# A nanobody on a helical target: worked variants at one interface

## The starting design and how it sits

The target is a DUF721 domain-containing protein from a Saprospirales bacterium; DUF marks a domain of unknown function. The binder is a nanobody, and both chains are numbered sequentially from their first residue, not by an antibody scheme.

Target sequence: MFHKKYNDRKISEVLDEFIQKNKRIQIHHELKLIQDAWKSEMGDMINGYTSKFFIKHGKLEITLTSAPLRAELSMSKPKVIKLLNEKIGYHIIKEIVLR

Starting design: QVQLQESGGGLVQAGGSLRLSCAASGSIFRFYTFGWYRQAPGKEREFVAGITSDGSTDYADSVKGRFTISRDNAKNTVYLQMNSLKPEDTAVYYCAVAVGFGGGYRLSGEGYYDYWGQGTQVTVSS

All structures and outcomes here are computed, not measured: "binding" means a model's prediction of binding.

The nanobody sits mainly on target helices, using CDR1 and CDR3. In CDR1, binder Ile28 rests against target Pro68 and Glu72, Arg30 reaches Met45 and hydrogen-bonds to Tyr49, and Phe31 lies among Met45, Ile46, Tyr49 and Leu69. In CDR3, Val99 meets Glu72 and Leu73, Phe101 lies against Lys79, and Gly102 and Gly103 pair backbone to backbone with Glu41 and Ser40. Arg106 forms salt bridges with Glu41 and Glu86, Tyr112 covers Lys79 and Leu83, and Asp114 forms a salt bridge with Lys79. In CDR2, Asp54 sits near target Asp44, a like charge.

## The CDR2 edge and the arms of CDR3

What's the binding verdict on the variant with aspartate 54 to glutamine and tyrosine 112 to arginine? In the working design, Asp54 faces the like charge of target Asp44. Tyr112 hydrogen-bonds through its backbone to Lys79 and lies against Lys79 and Leu83.

Result: Unfavorable: binding is predicted to be much weaker, and the working design stays as it was. The model finds no pose reliable enough to show new contacts. Arginine may suffer from the positive charge of nearby Lys79, but the two mutations came together, so neither can be blamed alone.

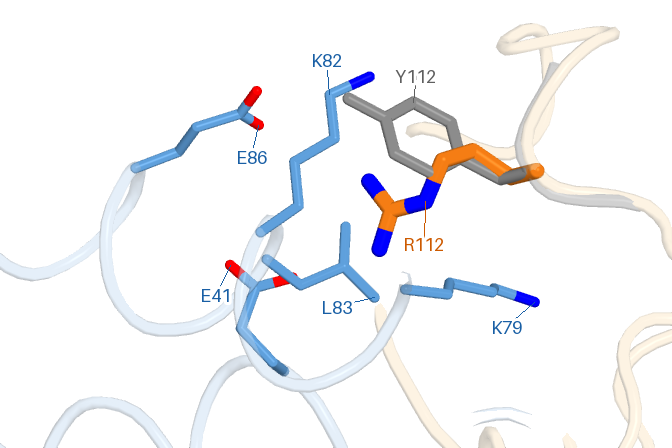
Tyrosine 112 to arginine, laid onto the earlier design's pose, near target Glu41, Lys79, Lys82, Leu83 and Glu86; the old side chain is gray, the new one orange and the target's residues blue. Dashes in these pictures mark polar contacts in a single prediction; the text goes by what most predictions agree on, which may be fewer bonds.

Would you keep the arginine 106 to leucine variant or drop it? Arg106 forms salt bridges with target Glu41 and Glu86, and its side chain also runs along Glu41 and Leu83.

Result: Drop it; predicted binding is weaker. The working design is unchanged. No dependable placement emerges for Leu106. The likely reason is charge: leucine can meet Leu83 but cannot answer two glutamates.

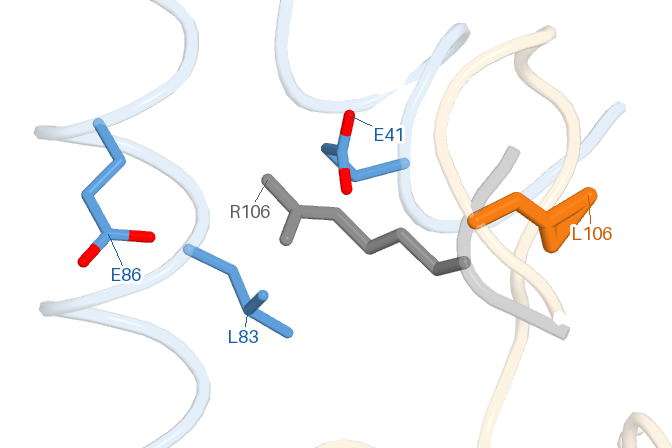
Arginine 106 to leucine, with target Glu41, Leu83 and Glu86.

Does changing arginine 30 to lysine and aspartate 54 to asparagine leave the binder's affinity intact? Arg30 touches Met45 and hydrogen-bonds to Tyr49, while Asp54 still sits near Asp44.

Result: No, predicted affinity increases, and both mutations are carried into the working design. Lys30 keeps the hydrogen bond to Tyr49 and now lies against Tyr49 as well as Met45. Asn54 makes only marginal contact with Gly43, Asp44 and Met45. Removing a negative charge beside Asp44 probably helps, though the pair was tested together and the gain cannot be divided.

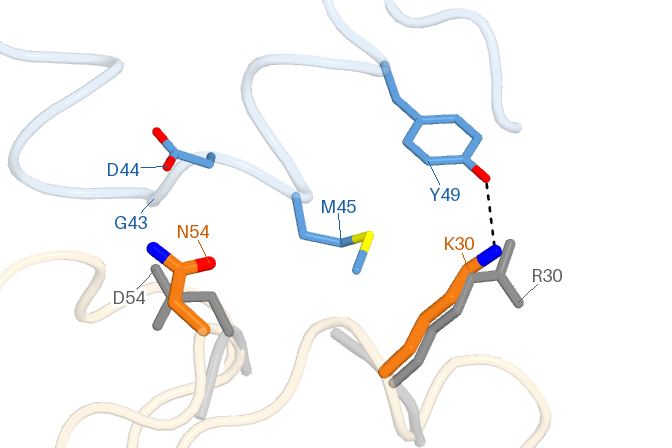
Arginine 30 to lysine and aspartate 54 to asparagine, with target Gly43, Asp44, Met45 and Tyr49.

## CDR1 and the residues around it

What is the expected affinity change for the threonine 33 to serine variant? Thr33 sits in CDR1 but has no lasting contact with the target.

Result: An increase is predicted, and Ser33 joins the working design. Serine touches nothing steadily either. Elsewhere, Tyr32 gains a hydrogen bond to Glu72, Gly102 pairs with the backbone of Ser40, and Tyr112 moves against Lys82; Lys30 loses its contact with Tyr49's surface, and Tyr112 its backbone bond to Lys79. These mixed shifts do not clearly explain the gain.

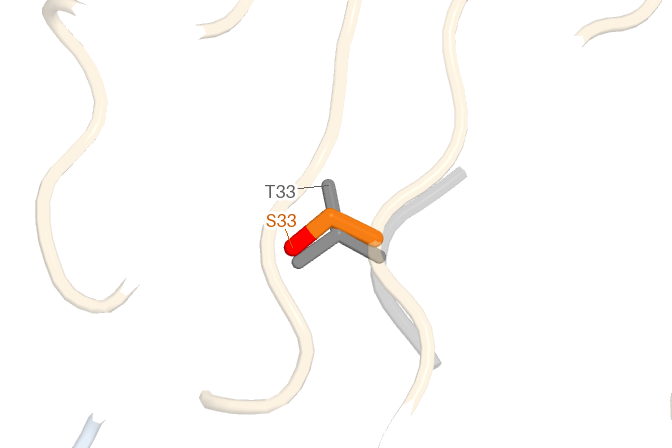
Threonine 33 to serine; no target residue is close enough to be drawn.

What's the binding verdict on isoleucine 28 to aspartate? Ile28 rests against target Pro68 and Glu72.

Result: Unfavorable: the predicted loss of binding is large, and Ile28 stays. The modelled complex is too uncertain to reveal what Asp28 would touch. Aspartate gives up a nonpolar surface and brings a negative charge toward Glu72, which probably repels it.

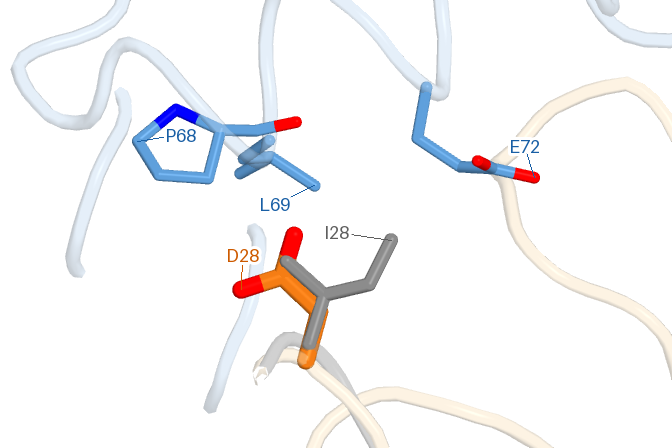
Isoleucine 28 to aspartate, laid onto the earlier design's pose, with target Pro68, Leu69 and Glu72.

Would you keep the variant with phenylalanine 31 to glycine and tyrosine 112 to leucine, or drop it? Phe31 lies among Met45, Ile46, Tyr49 and Leu69. Tyr112 now sits against Lys82 and Leu83 and hydrogen-bonds to Glu86.

Result: Drop it; binding is predicted to suffer badly. The working design stands. Neither new residue can be placed with confidence. Glycine has no side chain to cover the patch that Phe31 fills, and leucine lacks tyrosine's hydroxyl, so either loss could matter; the test does not separate them.

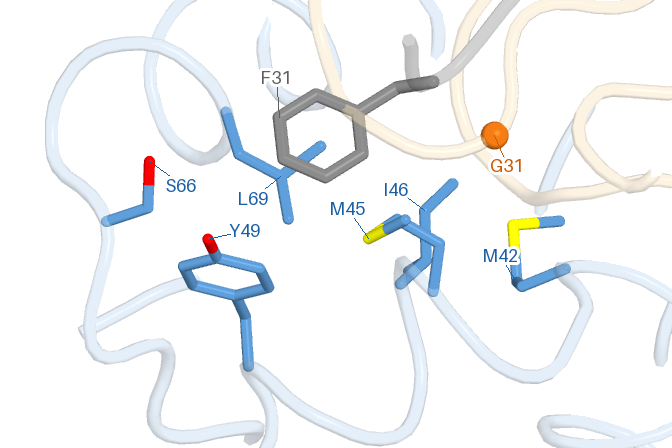
Phenylalanine 31 to glycine, laid onto the earlier design's pose, with target Met42, Met45, Ile46, Tyr49, Ser66 and Leu69.

## Where CDR3 crosses the helix, and its CDR1 neighbours

Does changing glycine 102 to leucine and arginine 106 to serine leave affinity intact? Gly102 pairs backbone to backbone with Ser40 and Glu41. Arg106 holds its salt bridges with Glu41 and Glu86 and lies against Leu83.

Result: No, affinity is predicted to drop sharply, and neither mutation is kept. The model gives no trustworthy view of the new contacts. Serine cannot replace arginine's charge, which fits the weaker prediction for Leu106, but how much Leu102 adds is unknown.

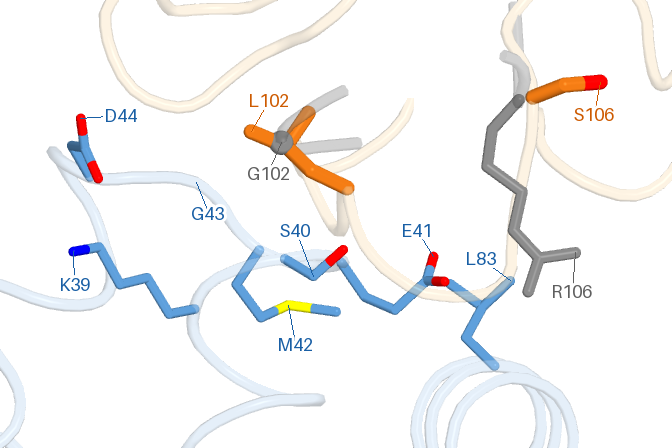
Glycine 102 to leucine and arginine 106 to serine, laid onto the earlier design's pose, with target Lys39, Ser40, Glu41, Met42, Gly43, Asp44 and Leu83.

What is the expected affinity change for the variant with tyrosine 32 to glutamine and aspartate 58 to asparagine? Tyr32 hydrogen-bonds to Glu72 and lies against it. Asp58, in CDR2, has no steady target contact.

Result: An increase is predicted, and both mutations enter the working design. Yet neither Gln32 nor Asn58 holds a lasting contact, and elsewhere Val99 loses a backbone hydrogen bond to Lys79 and Tyr112 leaves Lys82. The contacts offer no explanation, and the credit cannot be split.

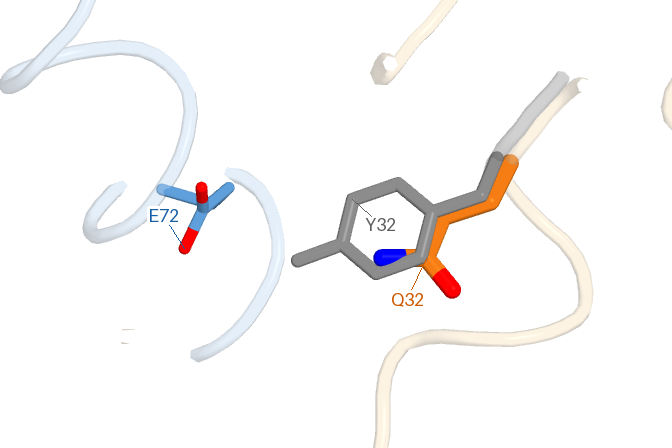
Tyrosine 32 to glutamine, with target Glu72.

What's the binding verdict on tyrosine 105 to serine? Tyr105 hydrogen-bonds to target Glu41.

Result: Indifferent: no real change in binding is predicted, so the working design keeps Tyr105. Ser105 makes no steady contact, while binder Asp114 gains a hydrogen bond to Ser76. The bond from Tyr105 seems to contribute little, or its loss is offset elsewhere.

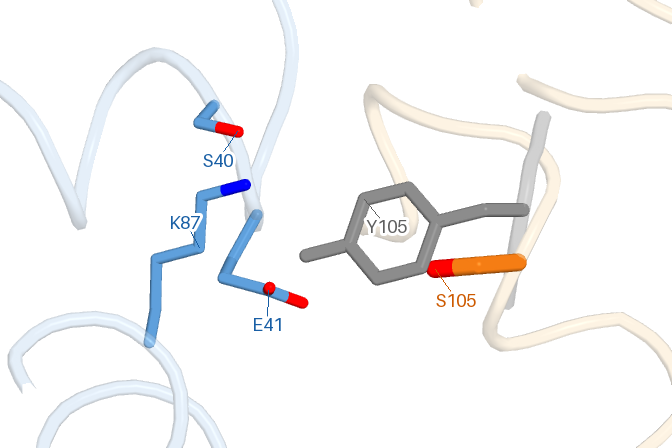
Tyrosine 105 to serine, with target Ser40, Glu41 and Lys87.

Would you keep the variant with lysine 30 to isoleucine and glycine 102 to leucine, or drop it? Lys30 lies against Met45 and hydrogen-bonds to Tyr49. Gly102 pairs with the backbone of Ser40 and Glu41.

Result: Drop it; the model expects much weaker binding, and the working design is untouched. No new contacts can be read with confidence. Isoleucine cannot make lysine's side-chain hydrogen bond, and leucine adds bulk at a close backbone pairing. Either may contribute.

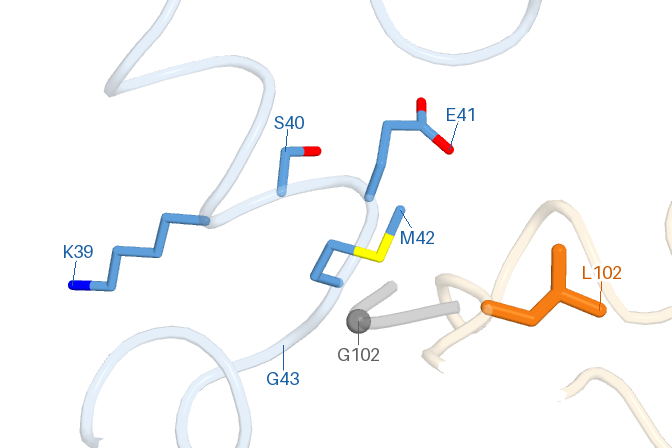
Glycine 102 to leucine, laid onto the earlier design's pose, with target Lys39, Ser40, Glu41, Met42 and Gly43.

Does phenylalanine 101 to tyrosine leave the binder's affinity intact? Phe101 now pairs backbone to backbone with Glu41.

Result: No, affinity is predicted to increase, and Tyr101 joins the working design. Its backbone pairs with both Glu41 and Met42, and the residue lies against Met42 and Gly43. Val99 regains its backbone bond to Lys79, and Asp114 lies against Lys79 and no longer crowds the like charge of Glu72. Gly102 gives up its pairings with Ser40 and Glu41. The wider contact at Tyr101 probably outweighs that loss.

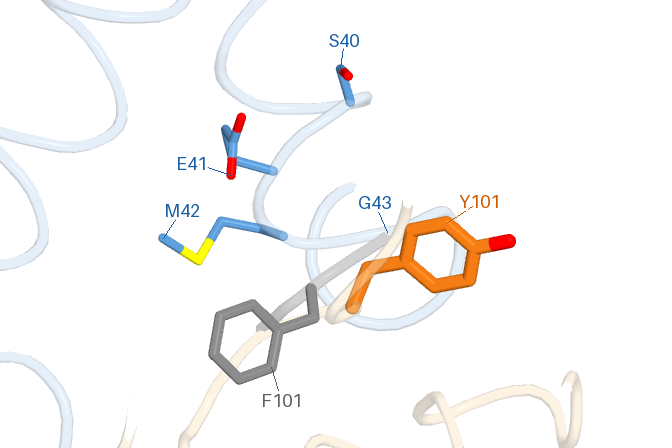
Phenylalanine 101 to tyrosine, with target Ser40, Glu41, Met42 and Gly43.

## Hydrophobic anchors and tight turns

What is the expected affinity change for the variant with isoleucine 28 to phenylalanine and tyrosine 112 to tryptophan? Ile28 rests against Pro68 and Glu72. Tyr112 again hydrogen-bonds through its backbone to Lys79 and lies against Leu83.

Result: A large decrease is predicted, so neither mutation is kept. Surprisingly, Phe28 touches the same residues, and Trp112 keeps the backbone bond while meeting Lys79 and Leu83. Binder Gln1 does lose its backbone bond to Glu72. Both new rings are larger than what they replace, so crowding is possible, but the listed contacts do not account for so large a drop.

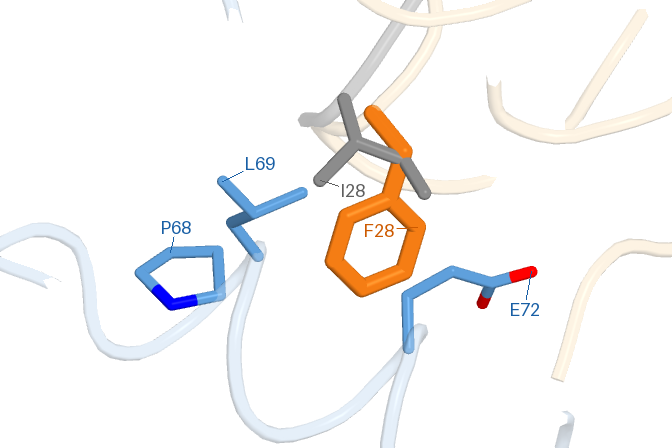
Isoleucine 28 to phenylalanine, with target Pro68, Leu69 and Glu72.

What's the binding verdict on phenylalanine 31 to arginine with tyrosine 115 to phenylalanine? Phe31 still lies among Met45, Ile46, Tyr49 and Leu69, and Tyr115 hydrogen-bonds to Glu72.

Result: Unfavorable: binding is predicted to be far weaker, and the working design stays. The pose is too doubtful to interpret. Arginine would bring charge to a largely nonpolar patch, and phenylalanine lacks the hydroxyl that tyrosine offers Glu72; their shares remain unknown.

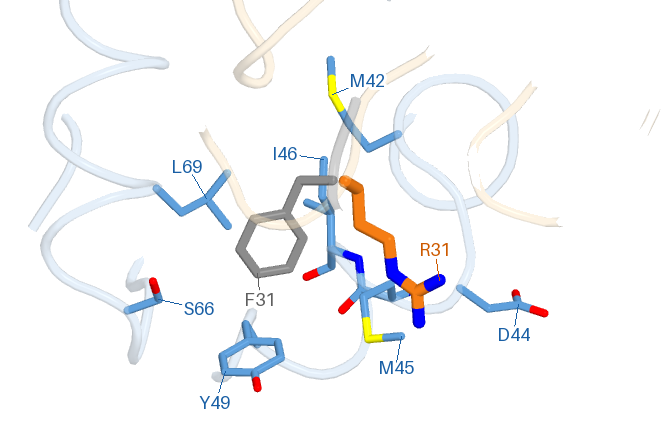
Phenylalanine 31 to arginine, laid onto the earlier design's pose, with target Met42, Asp44, Met45, Ile46, Tyr49, Ser66 and Leu69.

Would you keep the glycine 100 to threonine variant or drop it? Gly100 skims past Glu41, Met42 and Ile46 with only slight contact.

Result: Drop it; predicted binding falls steeply, and Gly100 stays. Thr100 does reach Met42 and Leu83, Gly102 pairs with Glu41 again, and Arg106 lies against Glu41. But Gln1 loses both its bond to Glu72 and its contact with Met75, and Val99 loses its bond to Lys79. Threonine's extra bulk may push neighbours out of place.

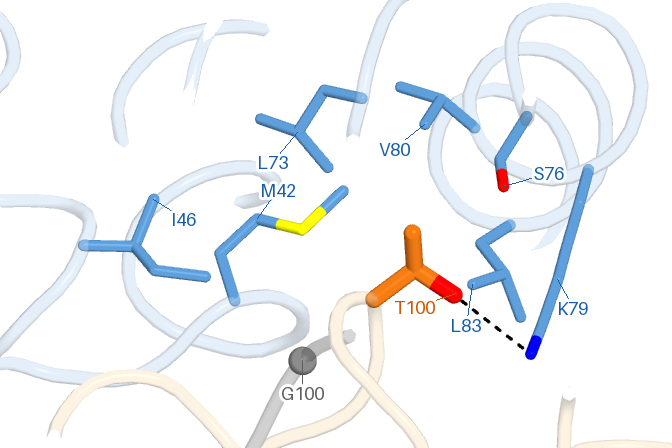
Glycine 100 to threonine, with target Met42, Ile46, Leu73, Ser76, Lys79, Val80 and Leu83.

Does isoleucine 28 to phenylalanine, this time alone, leave affinity intact? Ile28 is in its usual place against Pro68 and Glu72.

Result: No, affinity is predicted to drop greatly, and Ile28 remains. Phe28 again meets Pro68 and Glu72. Gln32 and Tyr105 gain hydrogen bonds to Glu72 and Glu41, and Gly102 pairs with Glu41, but Gln1 loses its bond to Glu72 and Tyr101 its pairings with Glu41 and Met42. The ring is probably too large here. This mutation alone is enough for a large predicted loss, which leaves the role of Trp112 open.

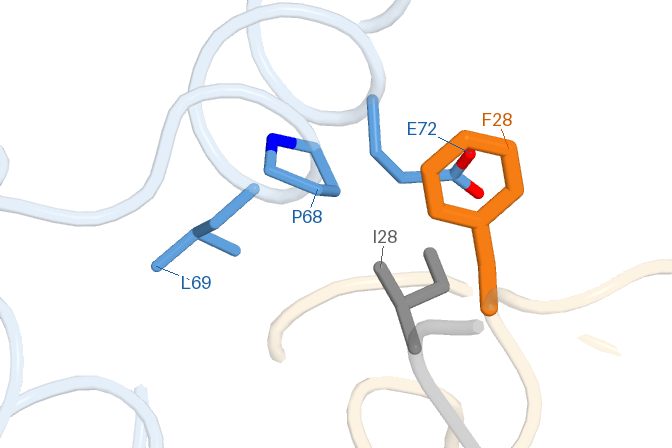
Isoleucine 28 to phenylalanine, as a single mutation, with target Pro68, Leu69 and Glu72.

What is the expected affinity change for the glycine 102 to proline variant? In the working design, Gly102 now has only a slight contact with Glu41.

Result: A large decrease is predicted, and Gly102 is retained. Pro102 has the same slight contact, while Val99 loses its backbone bond to Lys79. Proline is bulkier and stiffer than glycine, so it may disturb the loop more than its own contact reveals.

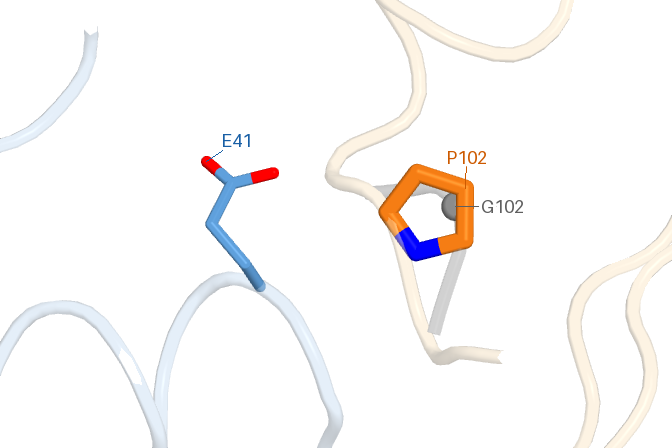
Glycine 102 to proline, with target Glu41.

What's the binding verdict on isoleucine 28 to methionine? Ile28 sits against Pro68 and Glu72 as before.

Result: Unfavorable: much weaker binding is predicted, and Ile28 stays. Met28 actually touches more, adding Leu69, and Gly102 and Tyr105 regain bonds to Glu41. Gln1 and Val99 lose their backbone bonds to Glu72 and Lys79. Since methionine is also nonpolar, the shape of the side chain probably matters here, not just its polarity.

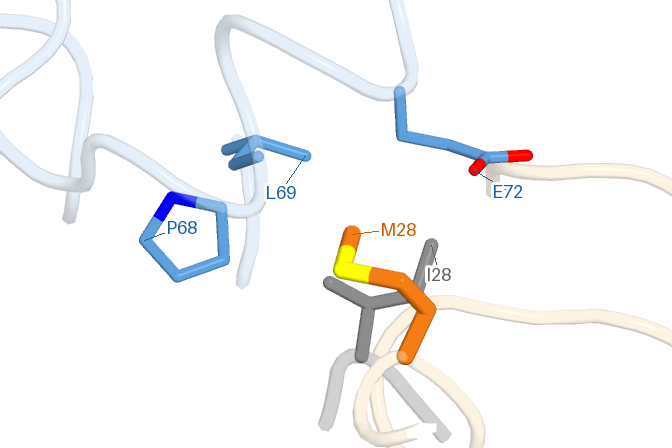
Isoleucine 28 to methionine, with target Pro68, Leu69 and Glu72.

## The finished complex

The best design is the working design that gained Tyr101, since nothing tried afterwards improves on it. It carries Gln32, Ser33, Lys30, Asn54, Asn58 and Tyr101, and its predicted binding is far stronger than the starting design's.

Final design: QVQLQESGGGLVQAGGSLRLSCAASGSIFKFQSFGWYRQAPGKEREFVAGITSNGSTNYADSVKGRFTISRDNAKNTVYLQMNSLKPEDTAVYYCAVAVGYGGGYRLSGEGYYDYWGQGTQVTVSS

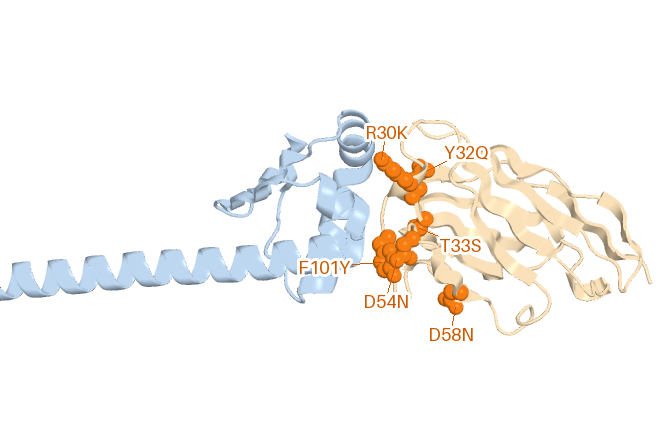
The whole final complex, with the target pale blue, the binder pale orange, and the side chains that differ from the start as orange spheres.

## What this target wants from a binder

The predictions favor a compact nonpolar residue at binder position 28, against target Pro68 and Glu72. Isoleucine suits it; aspartate, phenylalanine and methionine each cause a large predicted loss on their own. Position 31 appears to want an aromatic side chain among Met45, Ile46, Tyr49 and Leu69, though glycine and arginine were each tried there with a second mutation.

Position 106 favors arginine, whose positive charge answers Glu41 and Glu86. Leucine alone weakens predicted binding, and serine fails in company. Position 101 favors tyrosine over phenylalanine. Positions 100 and 102 favor glycine: threonine and proline, respectively, do serious predicted harm alone.

Tyrosine looks best kept at 112, beside Lys79 and Leu83, and at 115, near Glu72, but every replacement there came with another mutation. Lysine at 30 and asparagine at 54 arrived together in a better variant, consistent with keeping acidic side chains away from Asp44. Asp114 pairs well with Lys79 in the model but was never varied.

Position 105 tolerates serine. The gains that came with changes at 32, 33 and 58 have no clear explanation in the contacts, so they teach less. The broader caution is that more contact at one residue does not guarantee better predicted binding: Met28 and Thr100 both touch more of the target, and both fare far worse.